# Mutating a helical minibinder against an Achromatium DNA repair protein

An aspartate marks the middle of the binding site, on a helical surface where charged side chains border a hydrophobic patch. The target is a DNA repair protein from an unclassified Achromatium, possibly a single domain of it. All structures and outcomes below were computed, and none was measured.

Target sequence: MVFVTSYWLSTKHLRHIAIGTIVMALTVLMSSCKDEGPSPRKTLAAVKAAFQQSILALENEQRKVKTDFKEGRSTLLAFQTALKSAIDKDNEFAKVYNRWREIQGRITVLYDKFLSLVDGADRVYTELDNRANRITDPILRNKIKLELQASISRYAKRLKQSKAGIDRLRAQATQVTDVMSALEVRFTLKVVEDELGNIFKDIDETVEAVMAQLEVLIEESKRFPAASALPNGNG

Starting binder sequence: GAEEFLRELEELEEELARELIRNGADPDEVRAAFARVRAAARRGYDLKEARRAGAELLLDAETDRDVRIARLYLKIVYSVEARMQ

Predicted complex (target, then binder):
Amino acid sequence: MVFVTSYWLSTKHLRHIAIGTIVMALTVLMSSCKDEGPSPRKTLAAVKAAFQQSILALENEQRKVKTDFKEGRSTLLAFQTALKSAIDKDNEFAKVYNRWREIQGRITVLYDKFLSLVDGADRVYTELDNRANRITDPILRNKIKLELQASISRYAKRLKQSKAGIDRLRAQATQVTDVMSALEVRFTLKVVEDELGNIFKDIDETVEAVMAQLEVLIEESKRFPAASALPNGNG
Amino acid sequence: GAEEFLRELEELEEELARELIRNGADPDEVRAAFARVRAAARRGYDLKEARRAGAELLLDAETDRDVRIARLYLKIVYSVEARMQ
């Protein structure tokens, strides 16, 4: 039970200490009468601004992918109707296949924005670690560095969950085009079945789960820079 | 490109490794991180590809040690990038 108690206390204190430490470090820098230049504050402000831009870019792309999945689902419904009515099946097939190929491309862009966010977060943590290294009290310095390590470890776990979610989005989009390819073979062999029934449920479940995961990541990312700094300097 | 990346890495390695260790990094972890950056450079990665690989290394990390190595990898690539600008 010692490990559980130590973990609980350490996690709780690390969150409070990390927030307080970041505010205290900014206060010390701002109150210094010896101005050796604004580089440390300017550098942190610059990396935080870049990180904020990567958060907005990911948020925008997540919204596009969410919309694209909804519209892609509608192409599947239109194709299912065309199958049942035997009207315009080839045209509706092509629309599904092409749309879901485009969605696969959009998920690739989403992943690119996600990796840019990971890089931006790392630059913020690197700059915070650089500032921690300037603390002359070795006891305080070690405590702050441990808090930073714990913070990035927790954030990295959230990032890993989101990567797995994006991988699931891609797998789902690939499954749609694979089912369409299988139906094309069956049309040629004049064996026709409704292969679409389960895929609607899989799309809805995957999109809901993954978009929720990304929303949590986005909101956590927005709070991290804001919780650690005053908005003066904006950059 | 990739040859400049490897050259700049070799030029900075000794001094940067000492700096990282002075700032508290484990020497074995620093060596592991440099080995990974060098492997990326030898595979022909440019700086953008190396940074993407570093981000993925961080995402795939399972232990705190793995996270520290991935962070050291990214610091090394960032330092090479700064020299090449």
């Amino acid at each position: 039970m010692v490990f559980v108690t130590s973990y609980w206390l350490s996690t709780k204190h690390l969150r409070h200490i990390a927030i307080g430490t970041i505010v205290m470090a900014l206060t010390v820098l701002m109150s210094s009468c010896k101005d050796e230049g604004p580089s440390p504050r300017k550098t942190l402000a610059a990396v935080k601004a870049a990180f904020q831009q990567s958060i907005l870019a990911l948020e925008n792309e997540q919204r596009k992918v969410k919309t694209d999945f909804k519209e892609g689902r509608s192409t599947l419904l239109a194709f299912q109707t065309a199958l049942k009515s035997a009207i315009d099946k080839d045209n509706e097939f092509a629309k599904v296949y092409n749309r879901w190929r485009e969605i696969q491309g959009r998920i690739t862009v989403l992943y690119d924005k996600f990796l840019s966010l990971v890089d931006g977060a790392d630059r913020v943590y690197t700059e915070l670690d650089n500032r921690a290294n300037r603390i002359t009290d070795p006891i305080l310095r070690n405590k702050i560095k441990l808090e930073l390590q714990a913070s990035i470890s927790r954030y990295a776990k959230r990032l890993k969950q989101s990567k797995a979610g994006i991988d699931r989005l891609r797998a789902q989009a690939t499954q749609v085009t694979d089912v369409m390819s299988a139906l094309e073979v069956r049309f040629t062999l004049k064996v026709v079945e409704d292969e679409l029934g389960n895929i609607f449920k899989d799309i809805d479940e995957t999109v809901e789960a993954v978009m929720a995961q990304l929303e949590v990541l986005i909101e956590e990312s927005k709070r991290f820079p804001a919780a650690s700094a005053l908005p003066n300097g904006n950059g | 490109g990739a040859e400049e990346f490897l050259r700049e890495l070799e030029e900075l390695e000794e001094e940067l490794a000492r700096e990282l260790i002075r700032n508290g990094a484990d020497p074995d972890e620093v060596r592991a991180a440099f080995a990974r950056v060098r492997a990326a450079a030898r595979r022909g990665y440019d700086l953008k590809e190396a940074r993407r690989a570093g981000a993925e290394l961080l995402l795939d990390a399972e232990t705190d040690r793995d996270v520290r190595i991935a962070r050291l990898y990214l610091k090394i690539v960032y330092s090479v990038e700064a020299r090449m600008q």

That aspartate is the target's Asp122, which faced helix 4 of the 85-residue binder, while helix 3 covered the hydrophobic patch. Each variant was compared with its parent, the best design up to that point. All mutations were in the binder.

## 1. Aspartate 60 to tryptophan and arginine 68 to glutamine

Asp60, on helix 3, grazed the target's Lys160 and Lys163, and Arg68, on helix 4, rested against its Gln149. Scoring the pair suggested poorer binding, and the parent was kept. No reliable pose emerged, and neither mutation could be blamed individually.

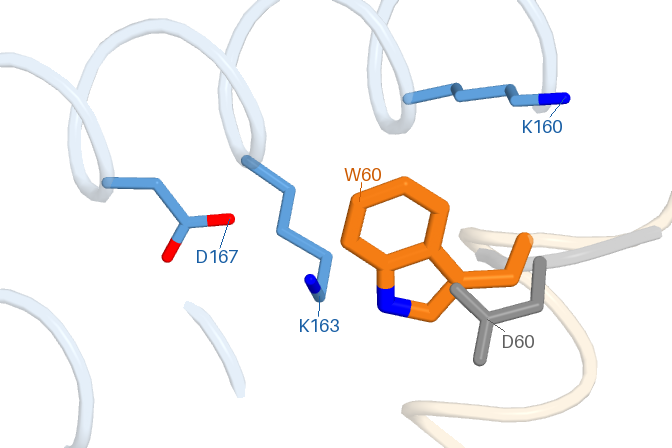
Aspartate 60 to tryptophan, overlaid on the parent's pose, with the old side chain gray, the new one orange and the target's Lys160, Lys163 and Asp167 blue. These views use one predicted model apiece and draw its polar contacts as dashes; only those that persist from model to model count as bonds in the text.

## 2. Leucine 59 to arginine and tyrosine 78 to arginine

Leu59, on helix 3, lay against the target's Phe114, Val118, Leu159 and Lys163, while Tyr78, on helix 4, touched its Arg123. Per the model, these mutations probably impaired recognition, so both were dropped. The placement became uncertain. Charge on the hydrophobic patch, repulsion from Arg123 or both may have been responsible.

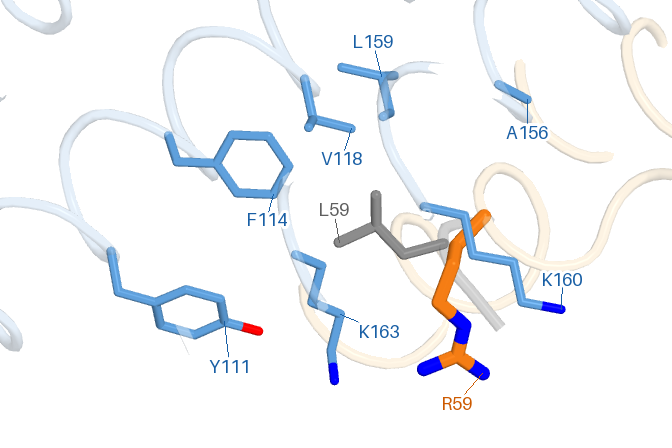
Leucine 59 to arginine, overlaid on the parent's pose, near the target's Phe114, Val118, Leu159 and Lys163.

## 3. Arginine 52 to tyrosine

Arg52, on helix 3, formed a salt bridge with the target's Asp112 and touched Leu115. Tyrosine seemed favorable to predicted binding and was carried forward. Its ring met Leu115 and Ser116 in a shifted pose, where the binder's Arg51 reached Asp119 and its Tyr78 hydrogen-bonded to Asp122. This packing may have outweighed an exposed salt bridge.

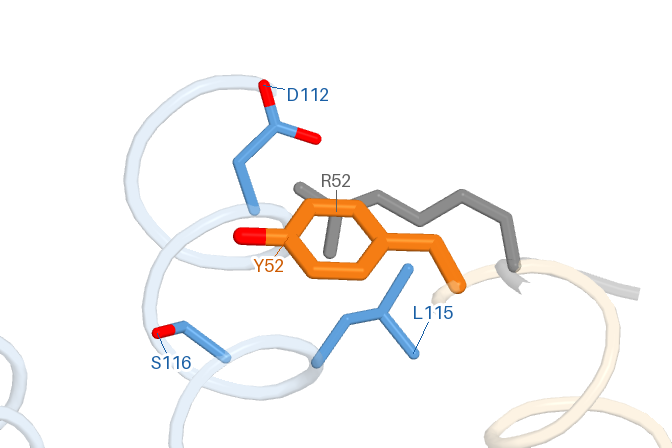
Arginine 52 to tyrosine, beside the target's Asp112, Leu115 and Ser116.

## 4. Valine 67 to phenylalanine and leucine 74 to phenylalanine

On helix 4, Val67 had no lasting target contact, and Leu74 leaned on the target's Asp122. With both mutations, affinity was expected to rise sharply, and this variant became the parent. Phe67 reached Ile152, Ser153 and Ala156, and Phe74 touched Asp119 and Asp122. The pose shifted, breaking the binder's Asp60 salt bridge to Lys163 and its Tyr78 hydrogen bond to Asp122. Newly buried surface plausibly helped, although the two contributions were not separated.

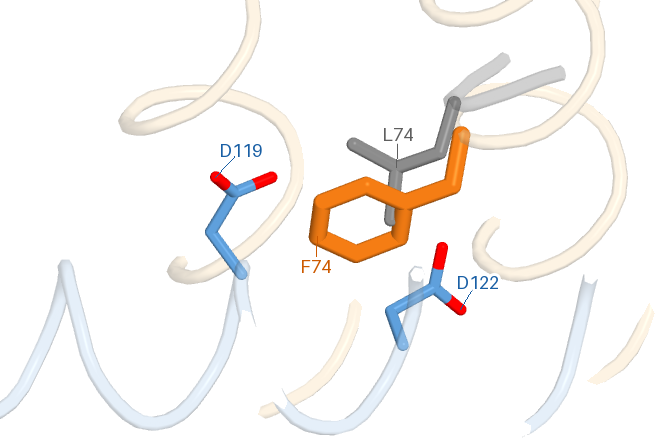
Leucine 74 to phenylalanine, beside the target's Asp119 and Asp122.

## 5. Arginine 71 to valine

Arg71, on helix 4, formed a salt bridge with the target's Asp122 and lay against Ile152. Scoring valine suggested much poorer binding, and arginine stayed. The model could not place the variant reliably, probably because valine has neither the reach nor the charge to engage Asp122.

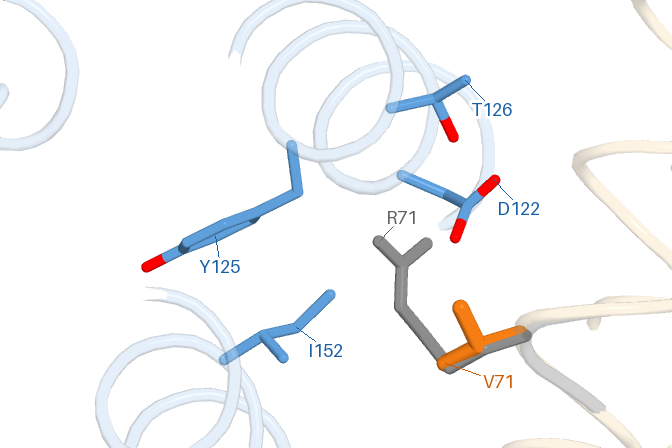
Arginine 71 to valine, overlaid on the parent's pose, near the target's Asp122, Tyr125, Thr126 and Ile152.

## 6. Glutamate 8 to lysine

Glu8, on helix 1, made no persistent contact with the target. Per the model, lysine probably enhanced recognition, and it was adopted. Lys8 also stayed clear of the target, while the pose shifted and the binder's Tyr52 lost a contact with Asp112. The contacts did not explain the gain.

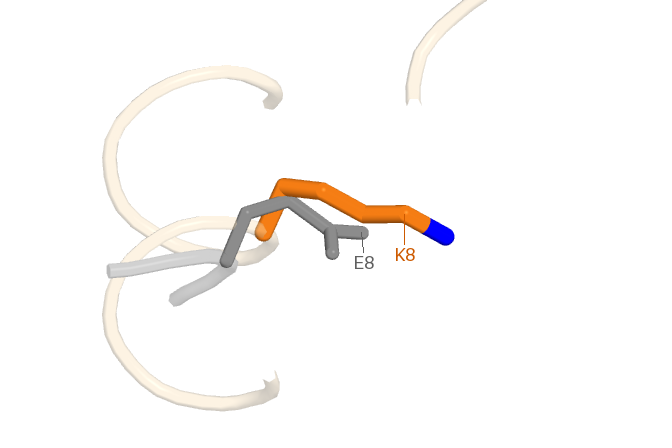
Glutamate 8 to lysine, with no target residue near enough to be drawn.

## 7. Tyrosine 52 to tryptophan

Tyr52 sat against the target's Leu115 and Ser116. Tryptophan seemed highly unfavorable to predicted binding and was discarded. No dependable pose was found, perhaps because a spot that accepted a single ring could not fit the wider indole.

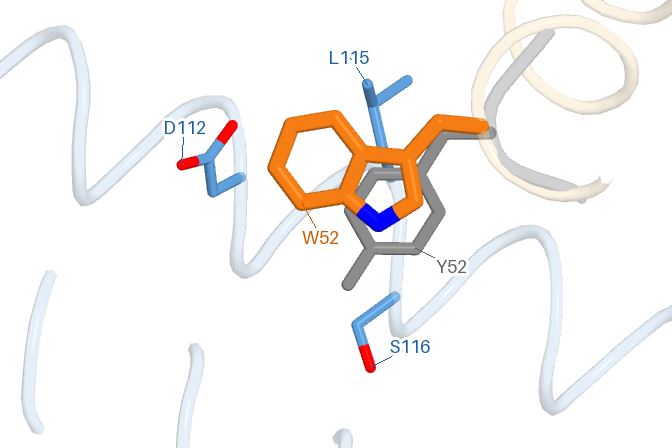
Tyrosine 52 to tryptophan, overlaid on the parent's pose, near the target's Asp112, Leu115 and Ser116.

## 8. Phenylalanine 74 to lysine

Phe74 lay across the target's Asp119 and Asp122. With lysine there, affinity was expected to fall steeply, and the parent stood. In a shifted pose, Lys74 formed a salt bridge with Asp119 and still touched Asp122. That ion pair may not have repaid the cost of confining a long, charged side chain between the helices.

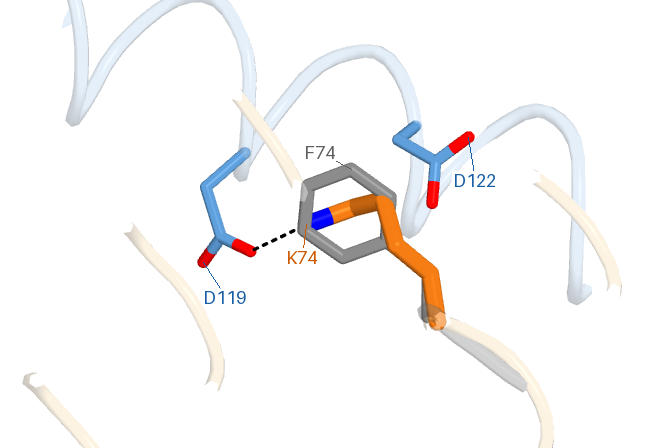
Phenylalanine 74 to lysine, beside the target's Asp119 and Asp122.

## 9. Phenylalanine 74 to alanine

The same Phe74, contacting the target's Asp119 and Asp122, was cut back to a methyl group. Scoring this variant suggested better binding, and it became the parent. Ala74 touched only Asp122, and the pose shifted. The binder's Arg71 gained a hydrogen bond to the Asp122 backbone, its Arg51 met Arg123 and its Tyr52 met Asp119, although Tyr78 lost its hydrogen bonds to Asp119. A small side chain probably let the helices settle together better than phenylalanine or lysine had.

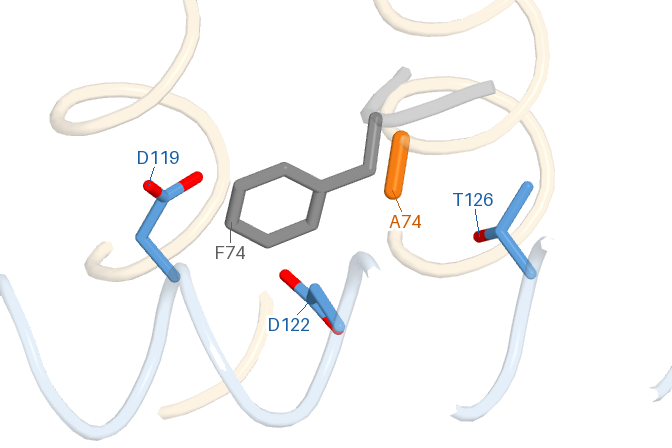
Phenylalanine 74 to alanine, near the target's Asp119, Asp122 and Thr126.

## 10. Alanine 55 to arginine

Ala55, on helix 3, rested on the target's Val118. Per the model, arginine probably impaired recognition severely, so it was rejected. The variant had no trustworthy pose, consistent with a large, charged residue crowding a close hydrophobic contact.

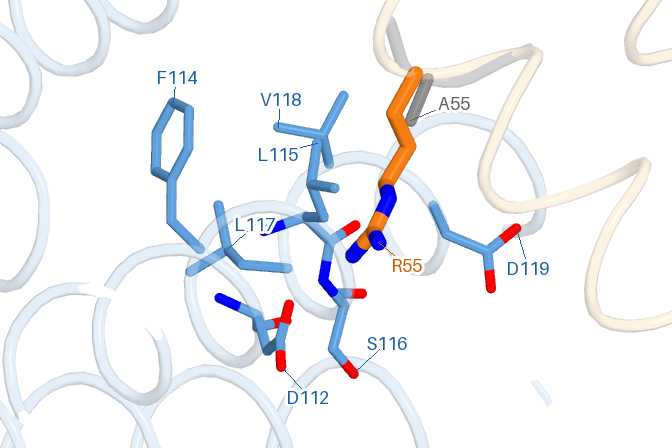
Alanine 55 to arginine, overlaid on the parent's pose, near the target's Leu115, Val118 and Asp119.

## 11. Glutamate 81 to proline

Glu81, late in helix 4, formed a salt bridge with the target's Arg123. Proline seemed unfavorable to predicted binding, and glutamate was retained. Pro81 made no stable target contact. The binder's Leu59 gained Lys160, but its Arg51 lost Arg123, Tyr78 lost Val47, and Arg71 lost its hydrogen bond to the Asp122 backbone. Both the missing charge and proline's tendency to disrupt helices could have contributed.

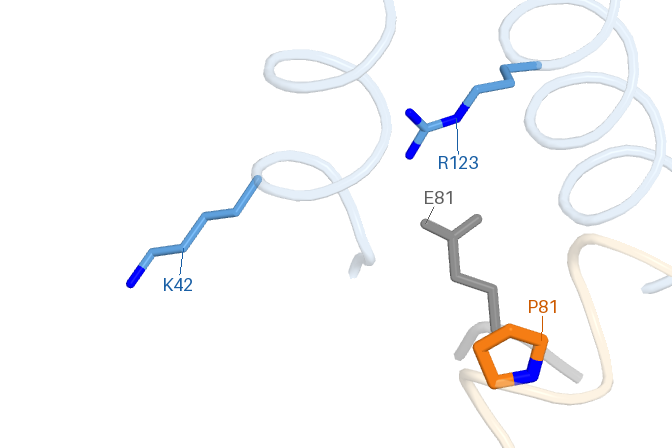
Glutamate 81 to proline, near the target's Lys42 and Arg123.

## 12. Alanine 55 to leucine

Ala55 contacted only the target's Val118. Were the binder to carry leucine, its affinity was predicted to fall, so alanine remained. Leu55 touched Leu115, Val118 and Asp119, and the binder's Tyr78 gained Glu127. However, the shifted pose separated its Tyr52 from Ser116 and Asp119, and its Glu56 from Leu115. Together with the arginine result, this suggested little room for bulk at position 55.

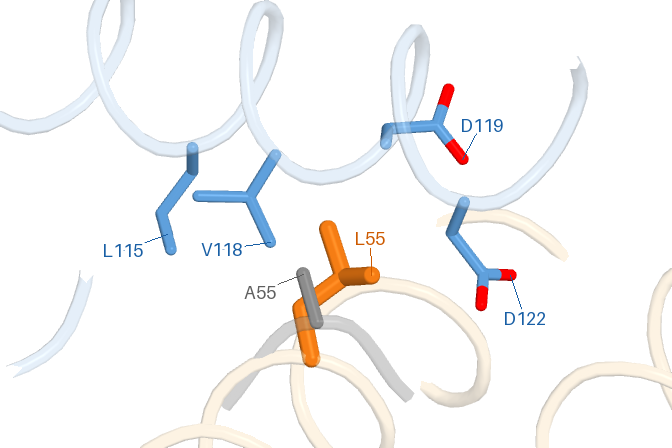
Alanine 55 to leucine, beside the target's Leu115, Val118, Asp119 and Asp122.

## 13. Arginine 71 to phenylalanine

Arg71 held the target's Asp122 through a salt bridge and a backbone hydrogen bond, hydrogen-bonded to Thr126 and touched Ile152. Scoring phenylalanine suggested poorer binding, and the parent was unchanged. The ring met Tyr125, Thr126, Asp129 and Ile152 in a shifted pose, while the binder's Arg51 lost Arg123 and its Tyr78 lost Val47. Like valine, phenylalanine apparently could not replace arginine's polar bonds.

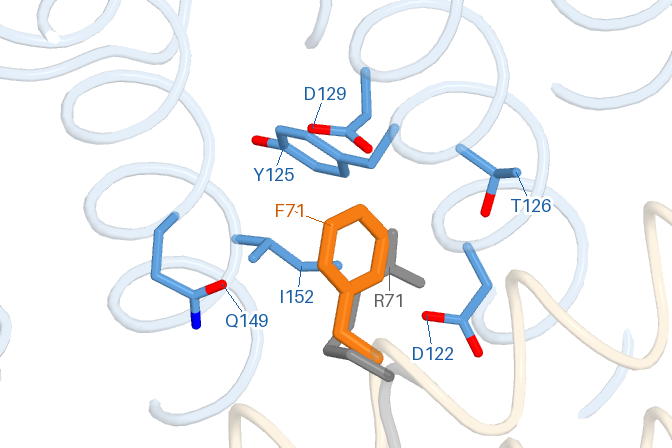
Arginine 71 to phenylalanine, among the target's Asp122, Tyr125, Thr126, Asp129 and Ile152.

## 14. Leucine 59 to lysine and aspartate 60 to histidine

Leu59 covered the target's Phe114, Val118, Leu159 and Lys163, and Asp60 only brushed Lys163. Per the model, the pair probably impaired recognition greatly, and neither mutation was kept. No reliable pose resulted. Lysine on the hydrophobic patch was a plausible cause, but its effect was not isolated.

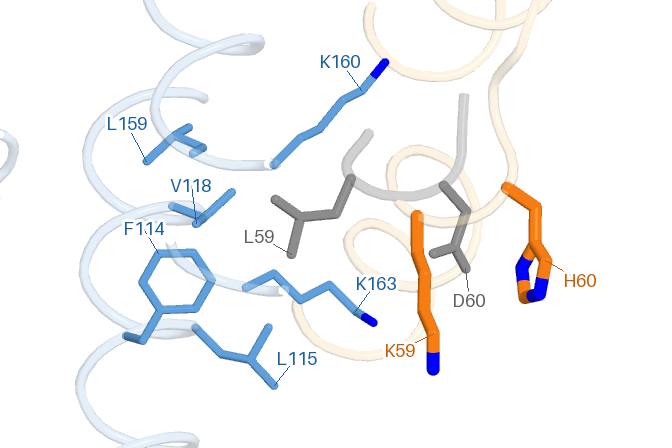
Leucine 59 to lysine and aspartate 60 to histidine, overlaid on the parent's pose, near the target's Phe114, Val118, Leu159, Lys160 and Lys163.

## 15. Alanine 61 to glutamate

Ala61, in the loop between helices 3 and 4, made a backbone hydrogen bond to the target's Lys160. Glutamate seemed strongly unfavorable to predicted binding and was set aside. The pose was unresolved. Since glutamate could in principle keep that bond and complement the lysine, the contacts offered no clear explanation.

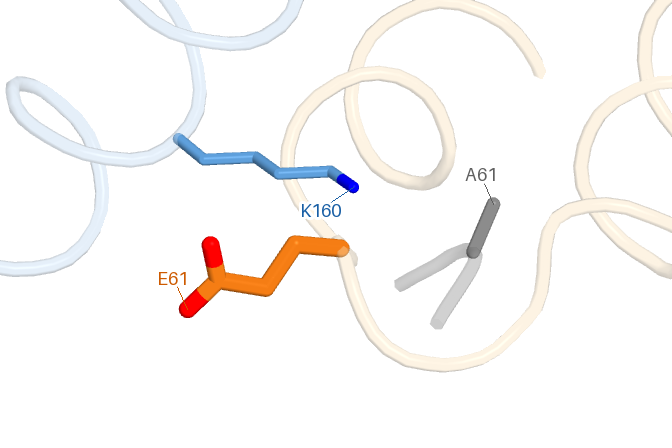
Alanine 61 to glutamate, overlaid on the parent's pose, near the target's Lys160.

## 16. Leucine 59 to tryptophan

Leu59 nestled among the target's Phe114, Val118, Leu159 and Lys163. With tryptophan in its place, affinity was expected to drop sharply, and leucine stayed. The model found no dependable placement, suggesting that the patch limited size even for a hydrophobic residue.

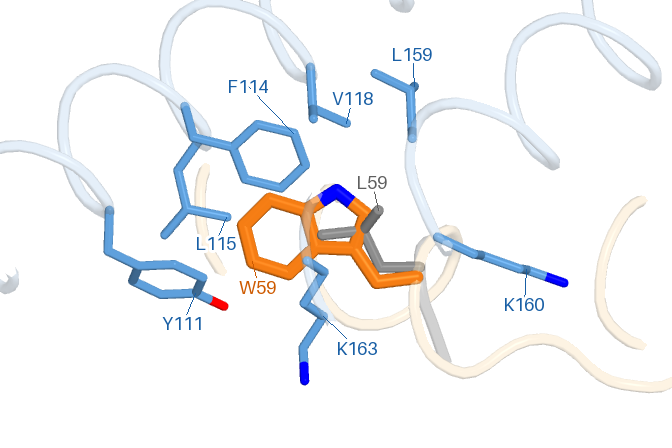
Leucine 59 to tryptophan, overlaid on the parent's pose, near the target's Phe114, Val118, Leu159 and Lys163.

## What the target favors in a binder

Variant 9 was the best design overall, with a confidently modelled interface and far better predicted binding than the start. It carried glutamate 8 to lysine, arginine 52 to tyrosine, valine 67 to phenylalanine and leucine 74 to alanine.

Final binder sequence: GAEEFLRKLEELEEELARELIRNGADPDEVRAAFARVRAAARRGYDLKEARYAGAELLLDAETDRDFRIARLYAKIVYSVEARMQ

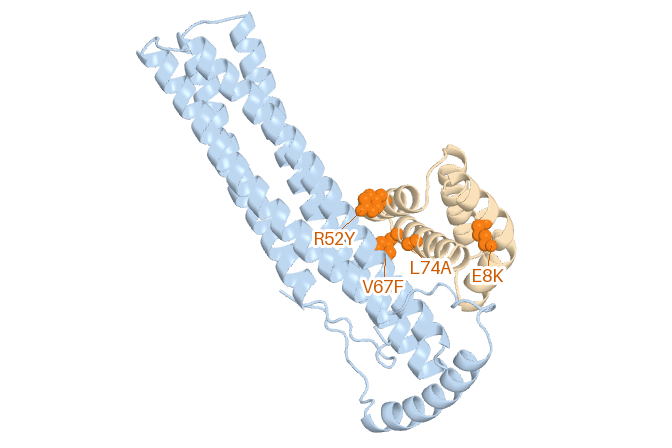
The final complex, with the target pale blue, the binder pale orange and side chains that differ from the start as orange spheres.

On binder helix 3, the predictions favored leucine at 59 for the patch around the target's Phe114, Val118 and Leu159, alanine at 55 over Val118, and tyrosine at 52 against Leu115 and Ser116. On helix 4, they favored arginine at 71 to bond with Asp122 and Thr126, alanine at 74, and glutamate at 81 opposite Arg123. The binder's Phe67 covered Ile152 and Ala156, and its Tyr78 lay on Arg123, but neither was varied alone. Lysine at 8 was preferred for reasons that remained unclear.

The predictions argued against tryptophan at 52 or 59, larger residues at 55, lysine at 74, hydrophobic replacements at 71, glutamate at 61 and proline at 81. Charged residues at 59 also fared poorly, though only in double mutants. Overall, the model favored side chains sized to their space, and an added contact or salt bridge did not by itself improve predicted binding.